# Tuning a minibinder against a Tateyamaria PqiC family protein

The surface this binder covers, on a PqiC family protein from Tateyamaria, is a patchwork of strands, loops and a stretch of helix. Hydrophobic side chains lie among serines and acidic residues, with backbone groups available for hydrogen bonding. The binder, an 88-residue helical miniprotein, meets it mainly through its first two helices.

Target sequence (possibly one domain of the protein): MIRLVAATALLFLVACGSEPPTRFEAASEPTPERVRIAYKAVSIRDVSLPTYAATEEISSADLDGRLSSSGSALWADDPVRAITLDVARALREVSGARVAPDPWPYQSRPEATVDIRFEELIPDANGEYRAAGLYFVAPDDEDRVEHAHEFAFSIQYDVEAGFAALAAARAQLANMLVLDIAQTALR

Starting binder: GTRTRINFLIFLLRVAANSARRSRNASNLRRLLRNVRRNKRVARRLRARMRASGRGSRRDIAALTRLERELGRLIRQLARKIDRLERQ

A model of the two together, with the target as the first chain:
Amino acid sequence: MIRLVAATALLFLVACGSEPPTRFEAASEPTPERVRIAYKAVSIRDVSLPTYAATEEISSADLDGRLSSSGSALWADDPVRAITLDVARALREVSGARVAPDPWPYQSRPEATVDIRFEELIPDANGEYRAAGLYFVAPDDEDRVEHAHEFAFSIQYDVEAGFAALAAARAQLANMLVLDIAQTALR
Amino acid sequence: GTRTRINFLIFLLRVAANSARRSRNASNLRRLLRNVRRNKRVARRLRARMRASGRGSRRDIAALTRLERELGRLIRQLARKIDRLERQ
């Protein structure tokens, strides 16, 4: 009797065998906006993310702020790395400046450092993807203005596109943030 | 793919159902109700496209049919809860 029950349980485990999770990477869209900035070389620190946004699991918030994670969908890459690289790429495209993440790879020093600290980066049950937090710009030249700014952006994601919609929305929020940083803090 | 879109709608249903159970704010629930109605239309459109194209598996079409029913139940649950809260 115990062997038959154990064999039946094992058969259910095999029959319910898990498929590997699908990984999602958003294709970056070129940023059409151009912004003249005051710096030729800009360093991007690794972005700071809340824990739920830094893990490979894709999560969503309910109306009370409680989180649910998808077991079947993951980010394609570490979110800190992916978002930091998206920010560097987007700023390079918008400004034409030399932009790289830390550690700085060139012999000449960066003229400014950008430090982005997300307090919120989450899709919700209402089809909205929210990004909020602080960013700081520290010029190397003490005669130039240091910046600290709050940001809060949201976009509607396309539910019909599936989990890929969340990856695309996260990338678009990064583009919106970069445009704001360039226009507000890097002129 | 089609299956990941179905899984996404199931995920959104789970998140919305949790919100519907826990929230006592009629305004928030009205926003949620609009979004759940939209997601039901998305599921219906996806199922229709699969039938028209002939590419949908029977399993996927059955999953979408079940999903539409569950979204319909949630819509009625939300509507009743909003009515109760607004009478207070």
């Amino acid at each position: 009797m115990i062997r038959l029950v154990a064999a039946t349980a094992l058969l259910f485990l095999v029959a319910c065998g898990s498929e590997p999770p699908t990984r999602f990477e958003a294709a970056s869209e070129p940023t059409p906006e151009r912004v003249r900035i005051a710096y030729k070389a800009v360093s991007i620190r690794d972005v700071s993310l809340p824990t739920y946004a830094a893990t490979e699991e894709i999560s969503s918030a309910d109306l009370d702020g409680r989180l649910s994670s998808s077991g079947s969908a993951l980010w394609a890459d570490d979110p800190v790395r992916a978002i930091t690289l998206d920010v560097a790429r987007a700023l390079r495209e918008v400004s034409g400046a030399r932009v790289a993440p830390d550690p700085w790879p060139y012999q000449s020093r960066p003229e400014a450092t950008v430090d982005i600290r997300f307090e919120e980066l989450i899709p919700d049950a209402n089809g909205e993807y929210r990004a909020a937090g602080l960013y700081f710009v520290a010029p190397d030249d003490e005669d130039r203005v240091e910046h600290a700014h709050e940001f809060a952006f949201s976009i509607q994601y396309d539910v019909e596109a599936g989990f890929a919609a969340l990856a695309a929305a996260r990338a678009q929020l990064a583009n919106m943030l970069v445009l704001d940083i360039a226009q507000t803090a890097l002129r | 793919g089609t299956r990941t879109r179905i899984n996404f709608l199931i995920f959104l249903l789970r998140v919305a159902a949790n919100s519907a159970r826990r929230s006592r704010n009629a305004s928030n629930l009205r926003r949620l109700l609009r979004n759940v109605r939209r997601n039901k239309r998305v599921a219906r459109r996806l199922r229709a496209r699969m039938r028209a194209s002939g590419r949908g598996s029977r399993r996927d079409i059955a999953a979408l049919t079940r999903l539409e029913r569950e979204l319909g139940r949630l819509i009625r649950q939300l509507a009743r809860k909003i009515d109760r809260l607004e009478r207070q």

All structures and binding effects described here are predicted by computation, not measured. Every mutation is made in the binder, and each mutant is compared with the baseline, the best design up to that point.

## 1. T4D

With T4D, the modelled interaction gets stronger. In helix 1, the threonine rests against the target's strand residues T22 and F24. Aspartate keeps both contacts and adds a hydrogen bond to T22. Its short carboxylate side chain probably reaches that partner without disturbing the fit. This mutant becomes the baseline.

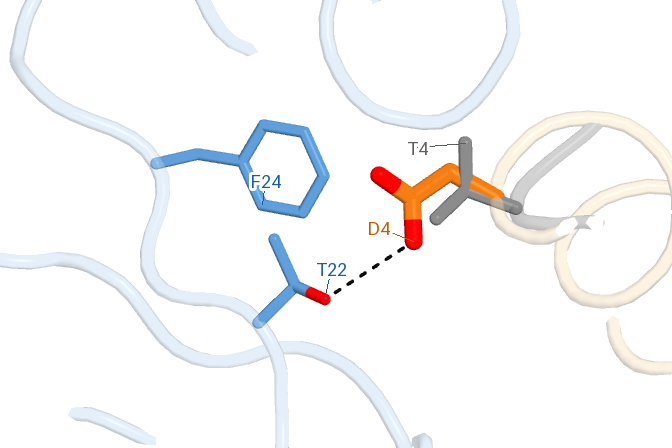
T4D beside target T22 and F24, with the old side chain in gray, the new one in orange and target residues in blue. In every panel, a dashed line is a polar contact in that particular model; the discussion ignores those that don't recur across predictions.

## 2. V42W

V42W is strongly disfavored by the calculation. The helix 2 valine sits against target V159 and E160, whereas the tryptophan mutant cannot be placed reliably on the target. A large indole may simply not fit where two helices approach closely. V42 stays.

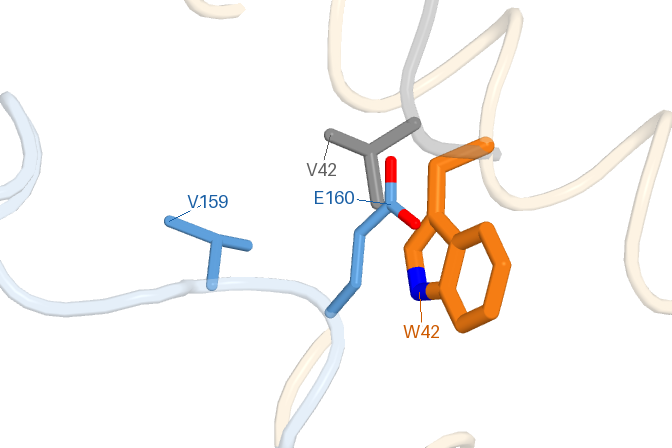
V42W with target V159 and E160.

## 3. S23R

S23R is predicted to be neutral. The serine, in a binder loop, only grazes target D64. Arginine could in principle pair with that acid, but it finds no lasting contact, although the binder's neighboring R22 now touches D64. A nearby opposite charge does not guarantee a salt bridge, and the baseline is unchanged.

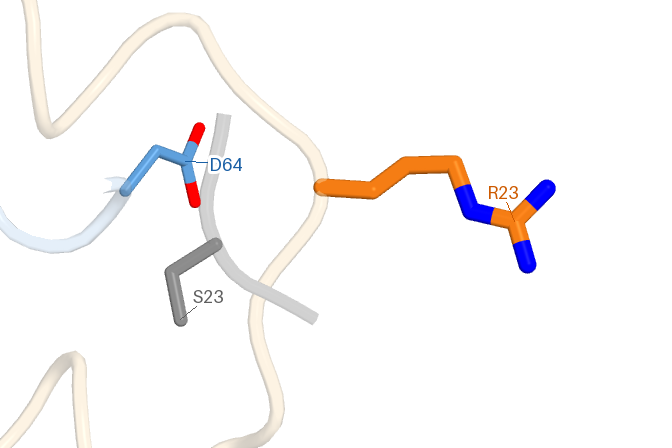
S23R with target D64.

## 4. R45W

Computed binding goes down sharply with R45W. The helix 2 arginine forms a salt bridge with target E160, and with tryptophan there is no dependable model of the complex. Lost charge pairing, added ring bulk or both could be responsible. R45 is retained.

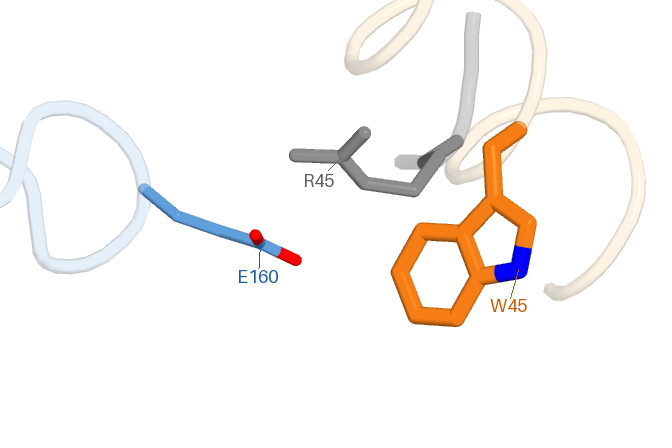
R45W near target E160, with the mutant laid onto the earlier design's pose.

## 5. N7K and R14Q

For N7K with R14Q, the predicted effect is negative. Lysine 7 keeps the asparagine's contact with target S72 and gains a salt bridge to E19, which binder R3 also now touches. Further along helix 1, glutamine 14 gives up the arginine's hydrogen bond to the target's S69 backbone and makes no stable contact. Binder V42 also leaves target V159.

The losses seem to outweigh the new salt bridge, though the two mutations cannot be judged separately. Neither is kept.

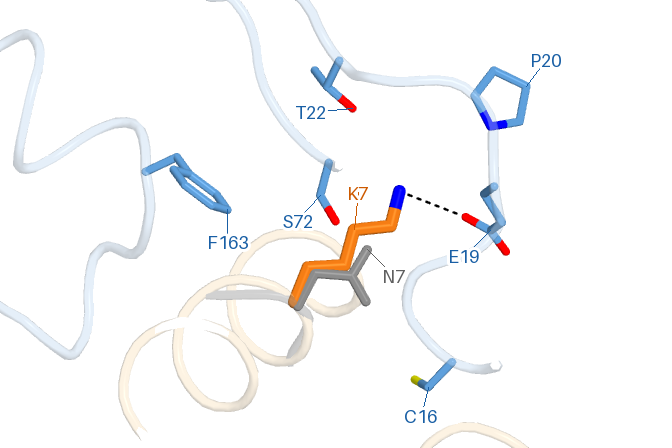
N7K with target C16, E19, P20, T22, S72 and F163, with the old binder laid onto the new pose.

## 6. D4L

D4L makes the modelled interaction much weaker. Leucine still touches target T22 but cannot hydrogen-bond to it, and it loses F24. The binder shifts, and its R5 no longer bonds to the target's E160 backbone. Despite the aromatic neighbor, this spot appears to suit a short polar side chain better than a larger greasy one. D4 remains.

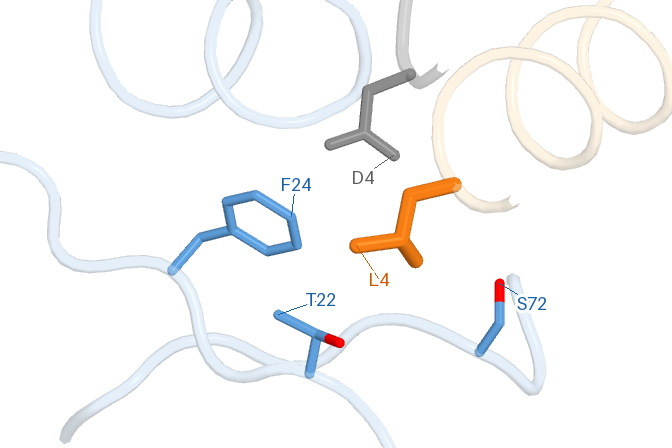
D4L with target T22, F24 and S72.

## 7. F11Y

F11Y is predicted to be deleterious. The helix 1 phenylalanine lies across target S60, S68, S69, S70 and F163. Tyrosine keeps most of that packing and forms hydrogen bonds to S60 and to the backbones of S60 and S68. Elsewhere, binder N7 loses target S72 and binder V42 loses V159.

Accommodating the hydroxyl may unsettle the rest of the interface, and burying it costs interactions with water. The baseline keeps F11.

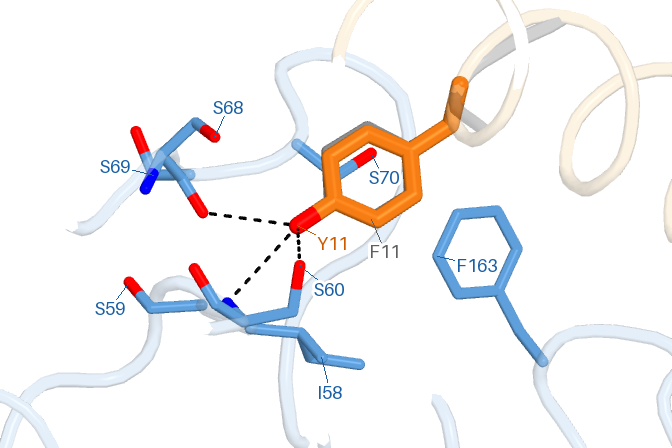
F11Y with target I58, S59, S60, S68, S69, S70 and F163, with the old binder laid onto the new pose.

## 8. R31A

R31A leaves computed binding about level. Arginine and alanine alike only brush target N126 from helix 2, so the long side chain probably contributes little. Binder N7 loses its contact with target S72 at no evident cost. The mutation is not adopted.

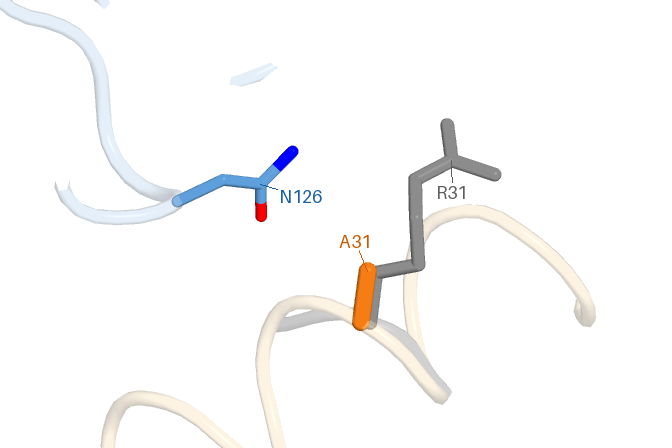
R31A with target N126.

## 9. S23N

S23N is favored by the calculation. Where serine hardly reaches target D64, asparagine nestles against L63 and D64 and hydrogen-bonds to D64. Given the earlier arginine result, suitable reach and geometry seem to matter more than charge at this meeting of loops. N23 joins D4 in the baseline.

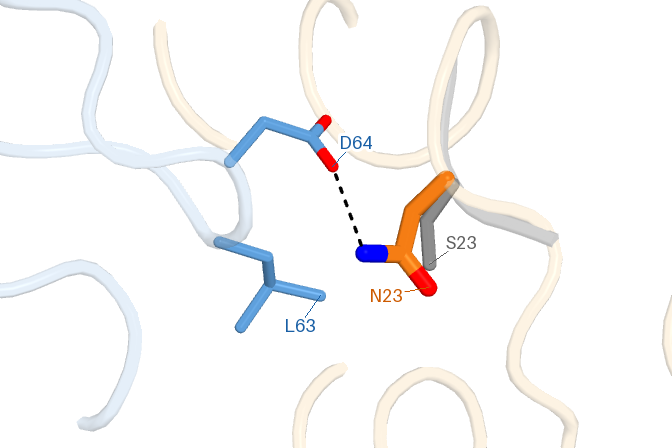
S23N with target L63 and D64, with the old binder laid onto the new pose.

## 10. N18V and N23S

Combining N18V with N23S has a strongly negative predicted effect. Restoring serine 23 removes the packing and hydrogen bonding at the target's L63–D64 loop. In helix 1, N18 lightly touches target D62 and S68, while valine skims only D62. Binder F11 also loses target S59, and R14 loses its bond to the S69 backbone, although binder R38 gains contact with V159.

Undoing a favored mutation plausibly explains part of the drop, but the valine's share is unknown. Both mutations are discarded.

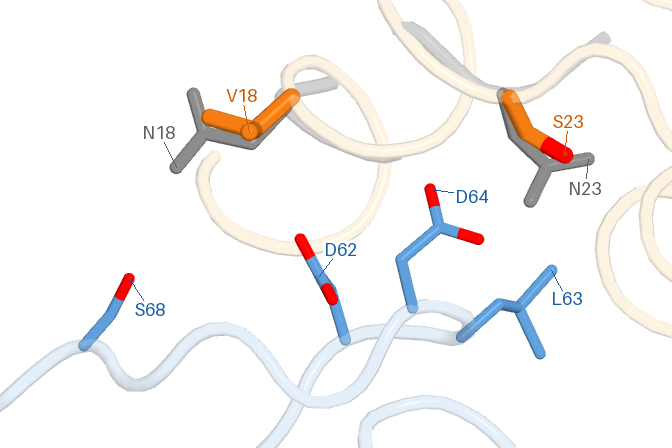
N23S and N18V with target D62, L63, D64 and S68.

## 11. R5K and N35F

For R5K with N35F, the predicted effect is positive. Lysine 5 stays against target A161 but lacks the arginine's hydrogen bond to the E160 backbone. In helix 2, N35 bonds to the target's A125 backbone and touches N126. Phenylalanine trades that bond for broad packing across A125, N126, G127, Y157 and V159.

A ring spanning these loops and the adjoining helix is the likelier source of the gain, though neither mutation is tested alone. Both enter the baseline.

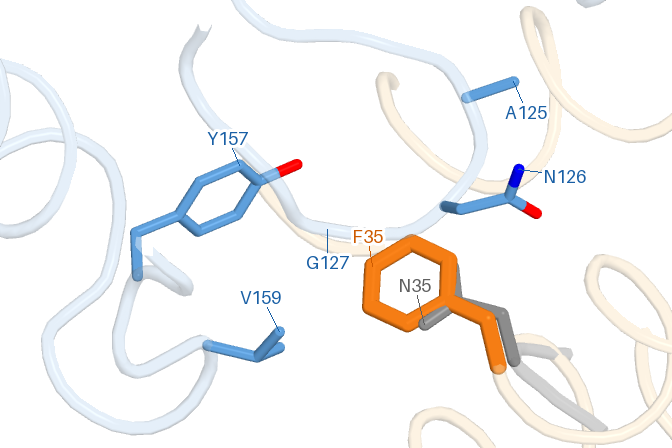
N35F with target A125, N126, G127, Y157 and V159.

## 12. D4E and K5D

With D4E and K5D together, computed binding goes down steeply. Glutamate 4 preserves the hydrogen bond to target T22 but loses F24. Aspartate 5 loses target A161 and settles on nothing else, and binder N7 parts from S72.

The longer acid may fit poorly at position 4, while an acid at position 5 may be repelled by target E160. The pair is dropped, with neither cause isolated.

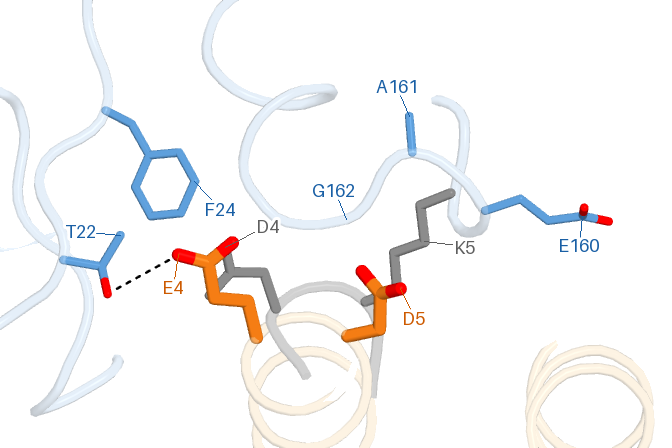
D4E and K5D with target T22, F24, E160, A161 and G162.

## 13. R38Q

The calculation is essentially indifferent to R38Q. The helix 2 arginine has only glancing contact with target Q156 through V159, and glutamine just reaches V159. Binder N18 gains a hydrogen bond to target S68 without a clear benefit. Position 38 appears peripheral, and the baseline stands.

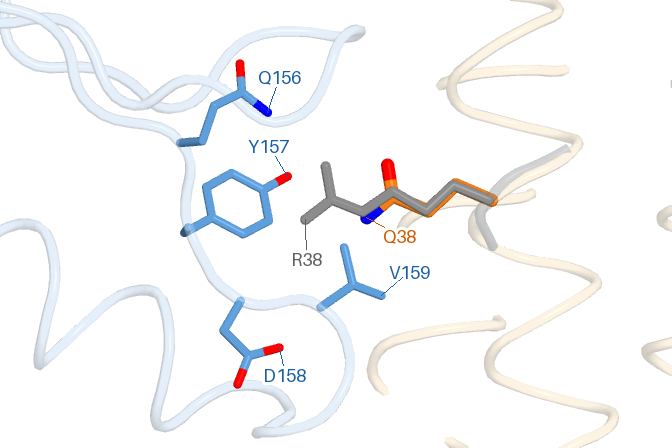
R38Q with target Q156, Y157, D158 and V159.

## 14. F11M and R45K

F11M with R45K is predicted to be roughly neutral. Methionine holds on to target S68, S69 and F163 but gives up S59, S60 and S70. Lysine 45 maintains the salt bridge with target E160 and also lies against it. Binder N7 gains a hydrogen bond to target S72, while N23 loses its backbone bond to D64.

Preserving hydrophobic character at 11 and positive charge at 45 may be enough, although opposing effects could be cancelling. Neither is carried forward.

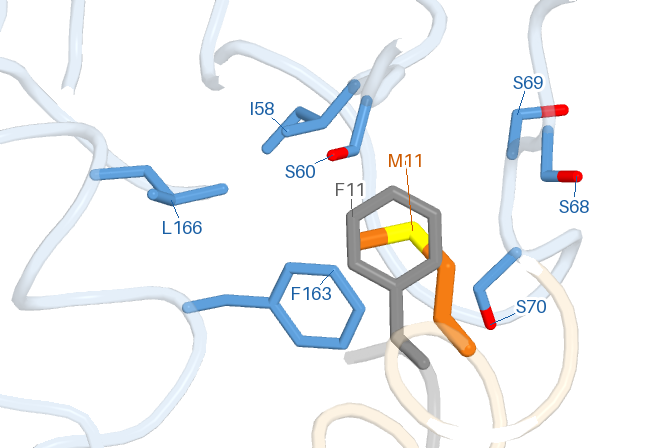
F11M with target I58, S60, S68, S69, S70, F163 and L166.

## 15. L12R and F35M

The modelled interaction gets weaker with L12R and F35M. In helix 1, arginine 12 exchanges leucine's packing on target V159 for hydrogen bonds to Y157 and the backbones of D124 and A125. Methionine 35 keeps target N126 and G127 but loses A125, Y157 and V159. Binder K5 and V42 also lose target A161 and V159, respectively.

The new polar bonds apparently cannot replace the hydrophobic cover over V159. L12 and F35 stay.

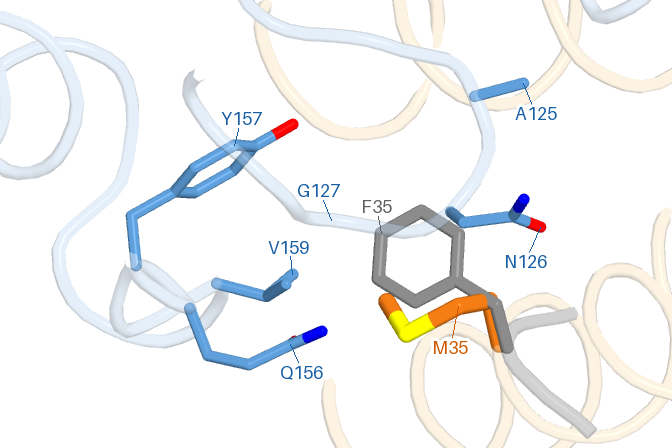
F35M with target A125, N126, G127, Q156, Y157 and V159.

## 16. F11S and L32F

F11S with L32F is heavily disfavored by the calculation. In the baseline, F11 covers the target's serine-rich strands and F163, while L32 in helix 2 contacts target L63 and A125 and makes a backbone hydrogen bond to N126. The mutant yields no trustworthy binding arrangement. Serine may leave a cavity and phenylalanine may crowd the loops, but no contacts are available to confirm either idea. The baseline is retained.

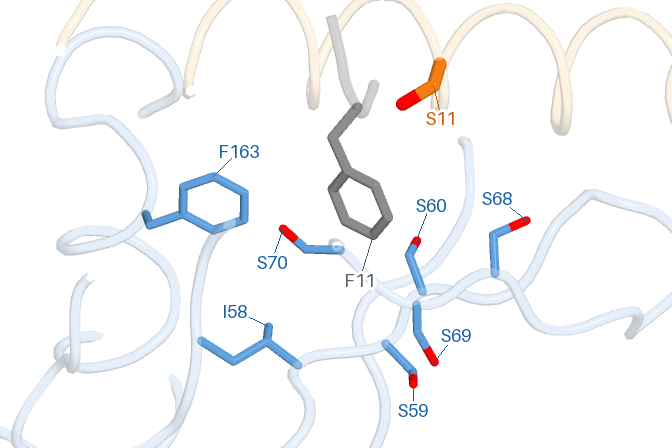
F11S with target I58, S59, S60, S68, S69, S70 and F163, with the mutant laid onto the earlier design's pose.

## What this target wants from a binder

The best design is mutant 11, which carries T4D, R5K, S23N and N35F. Its predicted binding is far stronger than the starting design's, and its interface is modelled with confidence.

Final binder: GTRDKINFLIFLLRVAANSARRNRNASNLRRLLRFVRRNKRVARRLRARMRASGRGSRRDIAALTRLERELGRLIRQLARKIDRLERQ

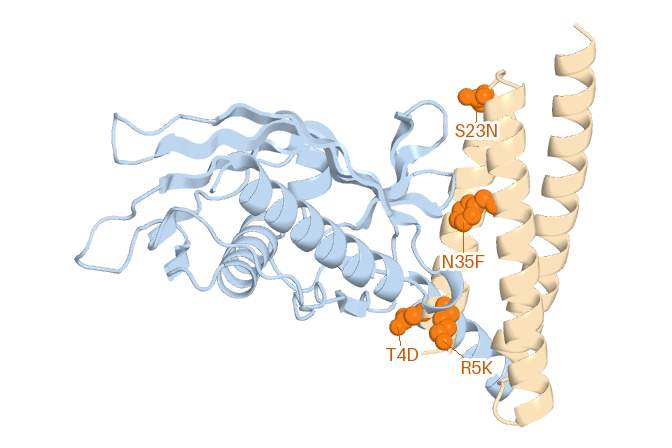
The final complex, with the target in pale blue, the binder in pale orange and side chains that differ from the start as orange spheres.

The predictions favor a hydrophobic center. Binder F8, never varied here, lies against target Y157, V159, G162, F163 and L166, while L12, F35 and a compact V42 also cover V159. Position 11 suits a sizeable nonpolar side chain against F163 and the serine-rich strands, and L32 bridges target L63 and A125.

Around that center, they favor well-fitted polar groups: aspartate at 4 for target T22, asparagine at 23 for D64 and a positive charge at 45 for E160. Binder R14, bonded to the target's S69 backbone, also looks worth keeping, whereas positions 31 and 38 seem tolerant.

The calculations argue against tryptophan at 42 or 45, leucine at 4 and tyrosine at 11. Less certainly, since the evidence comes from paired mutations, they discourage an acid at 5, serine at 11 and trading away the packing on V159 for hydrogen bonds.